# Designing a minibinder against a phage major capsid protein

A phenylalanine on a strand of this phage major capsid protein offered the site's most distinctive feature, a broad aromatic ring among small and polar neighbors. The starting minibinder, 87 residues long, met that region with its N-terminal loop and helices 1 and 4.

Target sequence: MAVIKEKDFENNQKLAELKLEADDLGIDYAKNIGLQNLQKKIDGAKGEKAKAKEMKPKKLTDAQVSKLKATSLSKVRIVNMNKENASATTVFSGVHNMKIDLARVIPLNMDIALEEALIQDVEKRMMLIPEAIIGKNGSPTGNFKFVEVPEYAVVRL

Starting binder sequence: GNETMHDLYSKEERRVVDELLERFIQDGVRDPRLREDPRRARRALRREYERRLGGKRFSKLQLRFFKANFRQAIELIEYRRRLAAQQ

Predicted structure:
Amino acid sequence: MAVIKEKDFENNQKLAELKLEADDLGIDYAKNIGLQNLQKKIDGAKGEKAKAKEMKPKKLTDAQVSKLKATSLSKVRIVNMNKENASATTVFSGVHNMKIDLARVIPLNMDIALEEALIQDVEKRMMLIPEAIIGKNGSPTGNFKFVEVPEYAVVRL
Amino acid sequence: GNETMHDLYSKEERRVVDELLERFIQDGVRDPRLREDPRRARRALRREYERRLGGKRFSKLQLRFFKANFRQAIELIEYRRRLAAQQ
């Protein structure tokens, strides 16, 4: 399901945090694992370490912080600004590196929760539009220049 | 850094992929036959991409993104058809 409802936004953020904790513990899990099942795996691993006096708070590495930020969810609405593609109902986005493999069909004109890395992929997209050149008297000259503007407006909620 | 769809596809390549996948979603919602053989449908879209871009083929990572987005398109078609059937 490509659409993320508002209630799912909070659950998906918590799931991302639990996945990071599981990665730190060396726990193997399916990418589509549910929140409850992932929590059970984490609790089981912690049961084995309950005797190991883990008293100090955990400190995330720079790489873990970067991954968490990239996969964190933000509430957005993505609006298509490209008149040549006005009938489009979706935009496709993807990000790939050693730690992240995301690809989503993103619905346009709907309030959704979306991973920050995908938001940035969409935000970088530009298009050229003609802009009339205005003379010193305030009237159009009849000539045009092309300016680069965002293809999608990302409204952060 | 990160390899993104924006960085891996030229503007024209991305426009073509987006148009083909959007059309596939719209047609697939109206015609259930399009999802009965998804591999044939994907090959047809891939061939049309190559045709529109003068024979240029997907790179390895472009193809990875295309396949992932095609799977997402299939899921969206199925979702929209289930929603319509509940009405």

All structures and outcomes here were computed, and none was measured in an experiment. Each mutant was compared with the parent, meaning the best design up to that point. Replaced residues always belong to the binder, and the partners they touch belong to the target.

## The N-terminal loop and helix 4

The first mutant combined Asn2 to Val, Arg80 to Gln and Arg82 to Ile. Asn2 had hydrogen-bonded to the target's Asn97 and Arg80 to its Thr89, while Arg82 had no consistent partner. The mutant was predicted to bind worse, and it could not be placed reliably on the target. Valine has no side-chain hydrogen-bonding group and glutamine has less reach than arginine, so either polar link may have suffered.

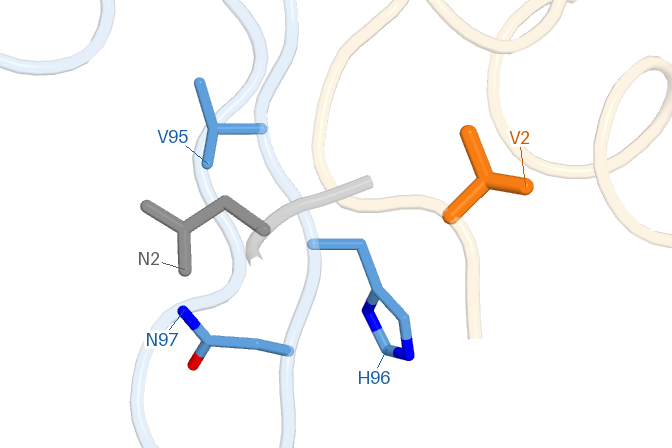
Asn2 to Val near target Val95, His96 and Asn97, overlaid on the parent's pose, with the old side chain gray, the new one orange and target residues blue. Throughout, dashed lines are the polar contacts of just the one model drawn; the text follows the consensus of the predictions, so the two can differ.

Met5 to Glu came with Gln72 to Leu. Met5 had rested against the target's Phe92 and Ser93 and made a backbone hydrogen bond with Gly94, and Gln72 had lain against Arg104 and Val105. Predicted affinity was lower, with no dependable bound structure. A charge beside the Phe92 ring may have been costly, as may the loss of the amide at 72.

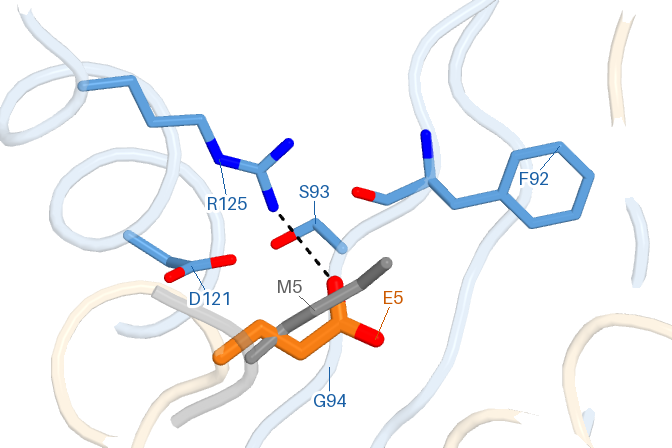
Met5 to Glu beside target Phe92, Ser93 and Gly94.

Arg64 to Lys was tried alone, at a helix 4 position that touched the target's His96 and formed a salt bridge with Asp101. Predicted affinity stayed about the same, and the parent was kept. Lysine preserved both interactions and added a hydrogen bond to His96, suggesting that either positive side chain could serve here.

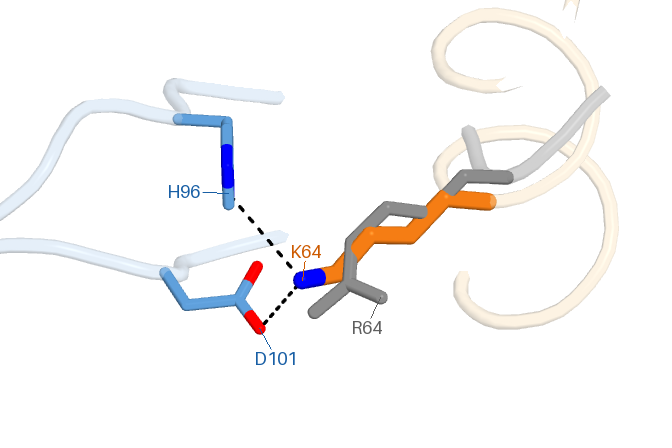
Arg64 to Lys with target His96 and Asp101.

Further along that helix, Phe65 to Leu was paired with Asn69 to Tyr. Phe65 had covered the target's Gly94, Val95 and His96, and Asn69 had touched Phe92. This pair was predicted to bind worse and left the binder's position uncertain. Glycine exposes a flat patch of backbone that a ring may cover better than leucine, although the tyrosine could equally have been responsible.

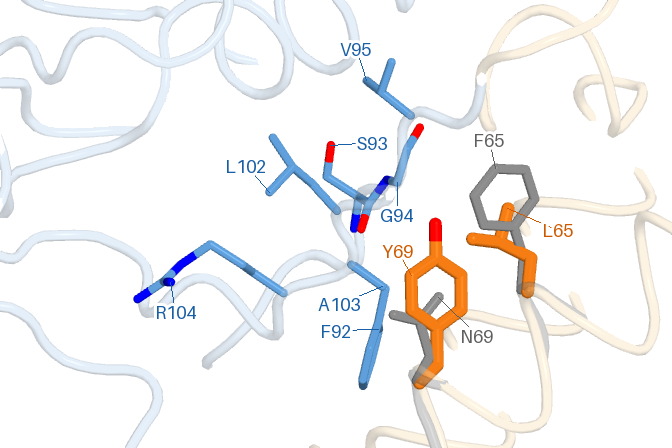
Phe65 to Leu and Asn69 to Tyr near target Phe92, Gly94 and Val95, overlaid on the parent's pose.

## Helix 1 and its target partners

One mutant carried Lys11 to Arg, Gln26 to Met and Arg64 to Lys. Lys11 had hydrogen-bonded to the backbone of the target's Met126 and touched Met127, Gln26 had only grazed Ser87, and Arg64 had engaged His96 and Asp101. Predicted binding was essentially unchanged, so none was retained. Arg11 kept the backbone bond and exchanged the Met127 contact for a salt bridge with Glu148. Met26 found no lasting partner, and Lys64 held the same partners as arginine. The exchanges may simply have balanced out.

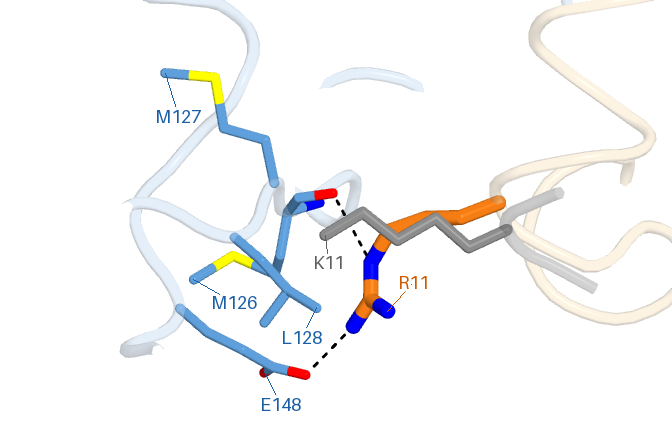
Lys11 to Arg near target Met126, Met127 and Glu148.

Asp18 to Tyr changed a single residue that lay against the target's Phe92. The mutant was predicted to bind far better and became the parent. Tyr18 still touched the ring and now hydrogen-bonded to the Phe92 backbone and to Arg125. Elsewhere, the binder's Arg14 no longer crowded the like-charged Arg125, its Leu76 met the target's Phe9, and its Lys11 lost the bond to Met126. A longer side chain with a polar tip probably suited this spot better than aspartate, whose charge sits close to the helix.

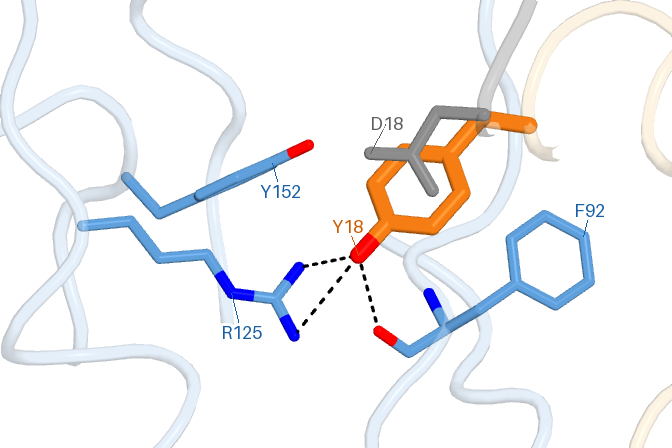
Asp18 to Tyr with target Phe92 and Arg125.

## Around the target's strands

In the new parent, Gln72 lay against the target's Arg104 and Val105 and hydrogen-bonded to the backbones of Ala103 and Val105. With Gln72 to Glu, predicted affinity was lower. Glutamate gained a salt bridge with Arg104 and kept the Val105 bond, but lost the one to Ala103. The binder's Arg14 also returned to the vicinity of Arg125, and contacts with Phe9 disappeared. An amide can donate a hydrogen bond to a backbone carbonyl and a carboxylate cannot, which may have outweighed the new charge pairing.

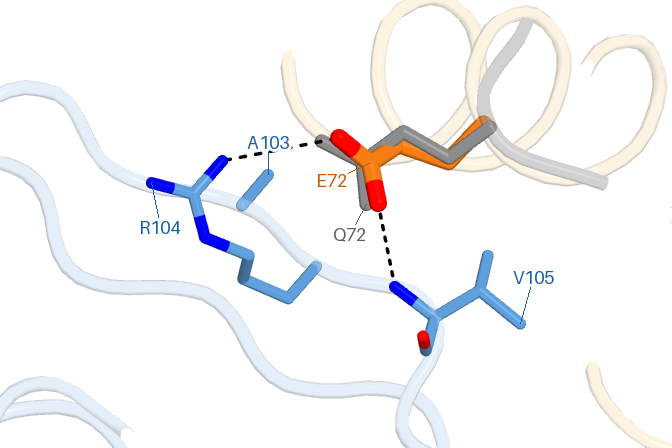
Gln72 to Glu beside target Ala103, Arg104 and Val105.

Gln26 to Lys, Asn69 to Asp and Glu75 to Arg were made together. The old residues had, respectively, hydrogen-bonded to the target's Ser87 backbone, touched Phe92 and touched Asp8. The combination was predicted to bind far worse, and no trustworthy complex emerged. A carboxylate against Phe92 at position 69 was a plausible cause, but all three replacements altered charge.

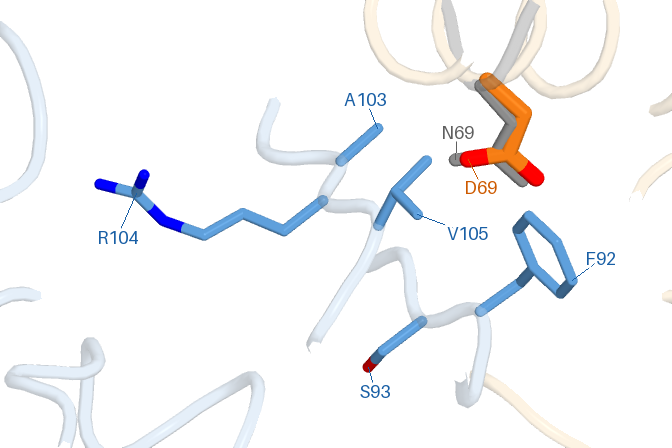
Asn69 to Asp near target Phe92, Ala103 and Val105, overlaid on the parent's pose.

Another mutant joined Asn2 to Tyr with Tyr18 to Leu. Asn2 had touched the target's Val95 and bonded to Asn97, while Tyr18 had engaged Phe92 and Arg125. Predicted affinity was much lower, and the binding arrangement was unresolved. Leucine could not reproduce tyrosine's side-chain hydrogen bonding, and a bulky ring at position 2 may also have fitted poorly.

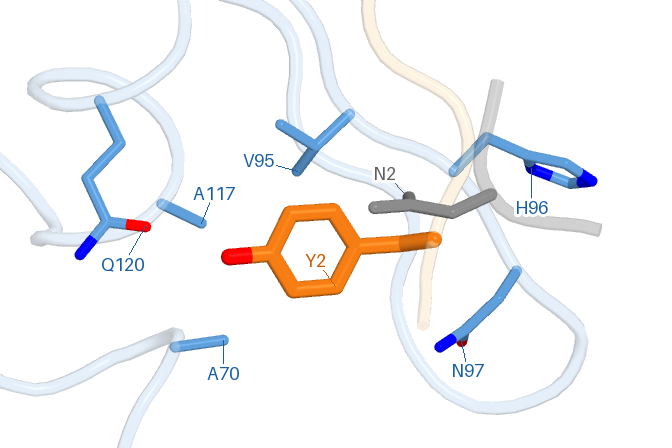
Asn2 to Tyr near target Val95, His96 and Asn97.

Asn69 to Tyr was then combined with Gln72 to Leu, replacing one amide next to the target's Phe92 and another bonded to the Ala103 and Val105 backbones. This mutant was predicted to bind far worse, without a credible placement. Leucine's inability to make those bonds offered one explanation, and poor accommodation of the tyrosine hydroxyl another.

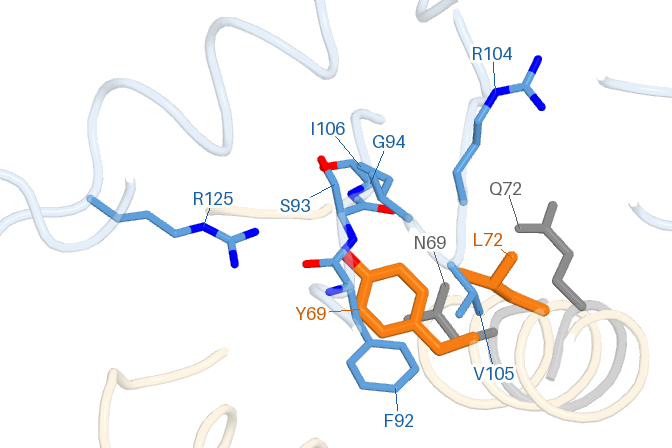
Asn69 to Tyr and Gln72 to Leu near target Phe92, Arg104 and Val105, overlaid on the parent's pose.

Glu3 to Ser, Glu75 to Asp and Leu76 to Val each shortened a side chain. Glu3 had paired backbone to backbone with the target's His96, Glu75 had touched Asp8, and Leu76 had touched Phe9. Together they gave a much lower predicted affinity and no reliable complex. Serine could in principle keep the backbone bond, so suspicion fell on helix 4, where aspartate and valine have less reach and favor helices less.

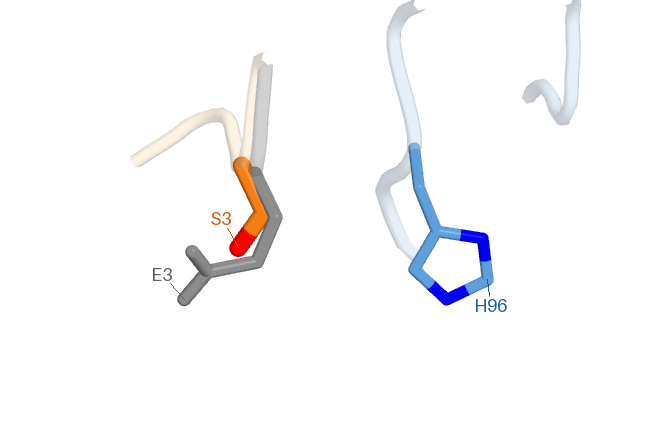
Glu3 to Ser beside target His96.

## The loop and helices around Phe92 and Gly94

Asn2 to Gln, Met5 to Phe and Phe65 to Leu all bordered the same target strand. Asn2 had contacted Val95 and Asn97, Met5 had spanned Phe92 to Gly94, and Phe65 had covered Gly94 to His96. The mutant was predicted to bind far worse, and its position on the target could not be established. It shared Leu65 with an earlier unfavorable mutant, hinting that the ring at 65 mattered, though that replacement was never tested alone.

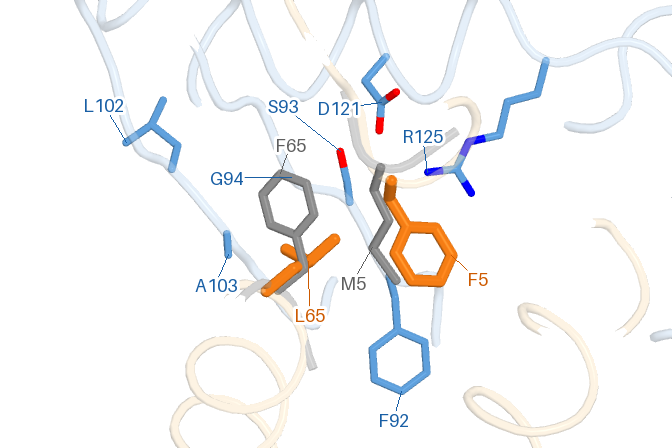
Met5 to Phe and Phe65 to Leu near target Phe92, Ser93 and Gly94.

Asn2 to Gln also appeared with His6 to Tyr and Asn69 to Phe. Asn2 had contacted the target's Val95 and Asn97, and Asn69 only Phe92. His6 had lain against Lys124 and Arg125, with a backbone hydrogen bond to Asp121. Predicted affinity was higher, and all three replacements passed into the new parent.

Gln2 and Tyr6 kept their predecessors' contacts, whereas Phe69 spread across Phe92, Ser93, Ala103, Arg104 and Val105. The binder's Met5 and Ile25 lost touch with Phe92. The broad coverage by Phe69 was the likeliest source of the gain, although no mutant isolated it. Both Tyr69 mutants had fared poorly, perhaps because of the hydroxyl or because of their accompanying replacements.

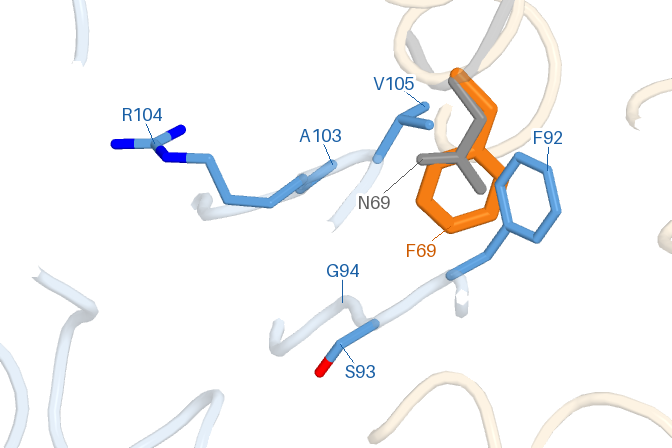
Asn69 to Phe among target Phe92, Ser93, Ala103, Arg104 and Val105.

Leu21 to Thr altered a helix 1 residue resting against the target's Phe92. On its own, it made predicted affinity much lower. Threonine still touched the ring, but the binder's neighboring Glu22 lost its contact with Ala88 and its hydrogen bonds to the Thr89 backbone and Thr90. A shorter, polar, beta-branched residue may have seated the helix differently, so that a contact survived while the nearby network loosened.

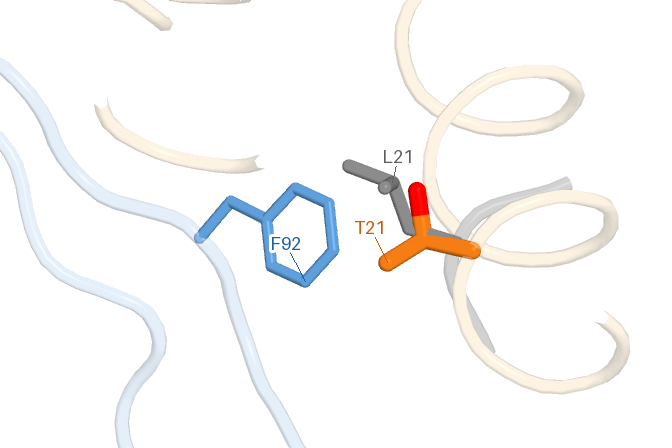
Leu21 to Thr against target Phe92.

In the loop, Glu3 to Val accompanied Met5 to Tyr. The old residues had made backbone hydrogen bonds with the target's His96 and Gly94, respectively, and Met5 had also touched Ser93 and Gly94. The pair was predicted to bind better and was carried forward. Both backbone bonds remained, and Tyr5 lay against Phe92 and Gly94. The binder's Tyr18 gained bonds to Thr90, while its Thr4 lost those to Asp121 and Lys124. Valine's preference for extended backbones and tyrosine's contact with Phe92 could each have helped.

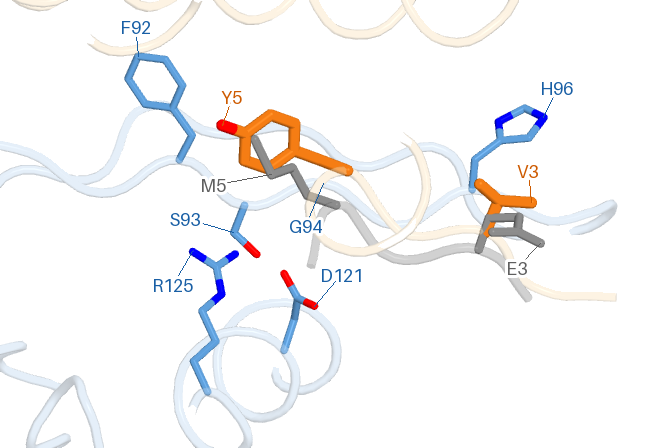
Glu3 to Val and Met5 to Tyr along target Phe92, Gly94 and His96.

Tyr18 to Glu replaced a residue that now touched the target's Thr90 and Phe92 and hydrogen-bonded to both the backbone and side chain of Thr90. Predicted affinity hardly changed, and the parent retained tyrosine. Glu18 touched only Phe92, while the binder's Glu22 gained contact with Thr89. The contacts did not explain this tolerance. Glutamate's extra length over aspartate may have sufficed, or the rings added at 5 and 69 may have made Tyr18 less important.

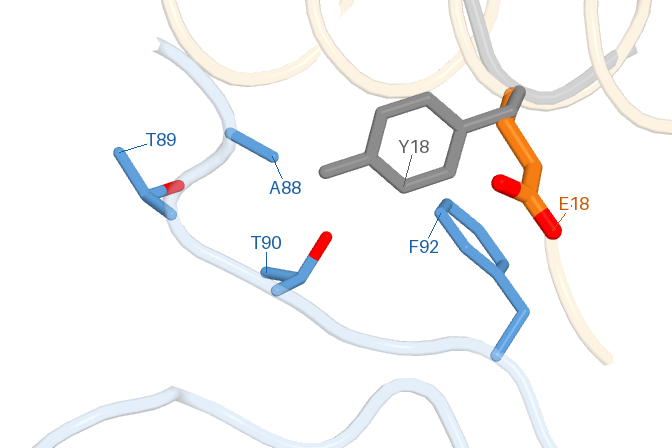
Tyr18 to Glu near target Thr90 and Phe92.

## What this target wants from a binder

The best design carried Asn2 to Gln, Glu3 to Val, Met5 to Tyr, His6 to Tyr, Asp18 to Tyr and Asn69 to Phe. It was predicted to bind far better than the starting design, with a confidently modelled interface.

Final binder sequence: GQVTYYDLYSKEERRVVYELLERFIQDGVRDPRLREDPRRARRALRREYERRLGGKRFSKLQLRFFKAFFRQAIELIEYRRRLAAQQ

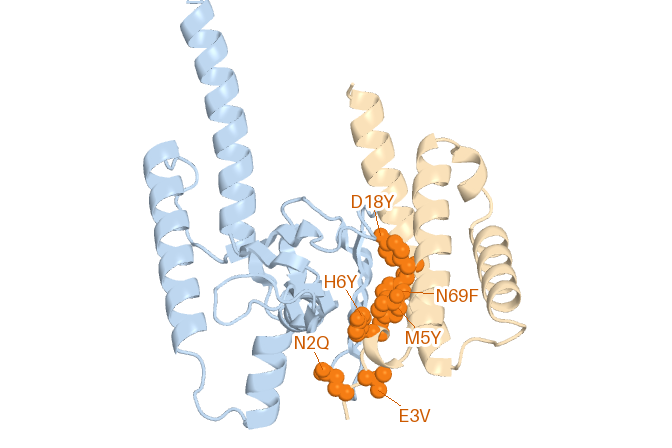
The final complex, with the target pale blue, the binder pale orange and side chains that differ from the start as orange spheres.

The predictions favored surrounding the target's Phe92 with large side chains, supplied by binder Tyr5, Tyr18, Leu21 and Phe69, while Phe65 covered Gly94 to His96. Leucine at 21 was strongly preferred to threonine. Position 18 favored tyrosine over aspartate, though glutamate served about as well in the final setting. Support for the rings at 5, 65 and 69 came only from combined replacements.

Around this core, the favored designs kept backbone pairing from binder positions 3 and 5 to target His96 and Gly94, an amide at 2 for Asn97, and arginine or lysine at 64 for Asp101. Binder Glu22 and Arg80 bonded to the target's Thr89, and neutral Gln72 lay against its Arg104 and Val105.

The predictions argued against a small polar residue at 21 and a carboxylate at 72, even one that formed a salt bridge. More tentatively, they disfavored acids at 5 and 69, tyrosine at 69, leucine at 65 or 72, and shortened side chains at 75 and 76.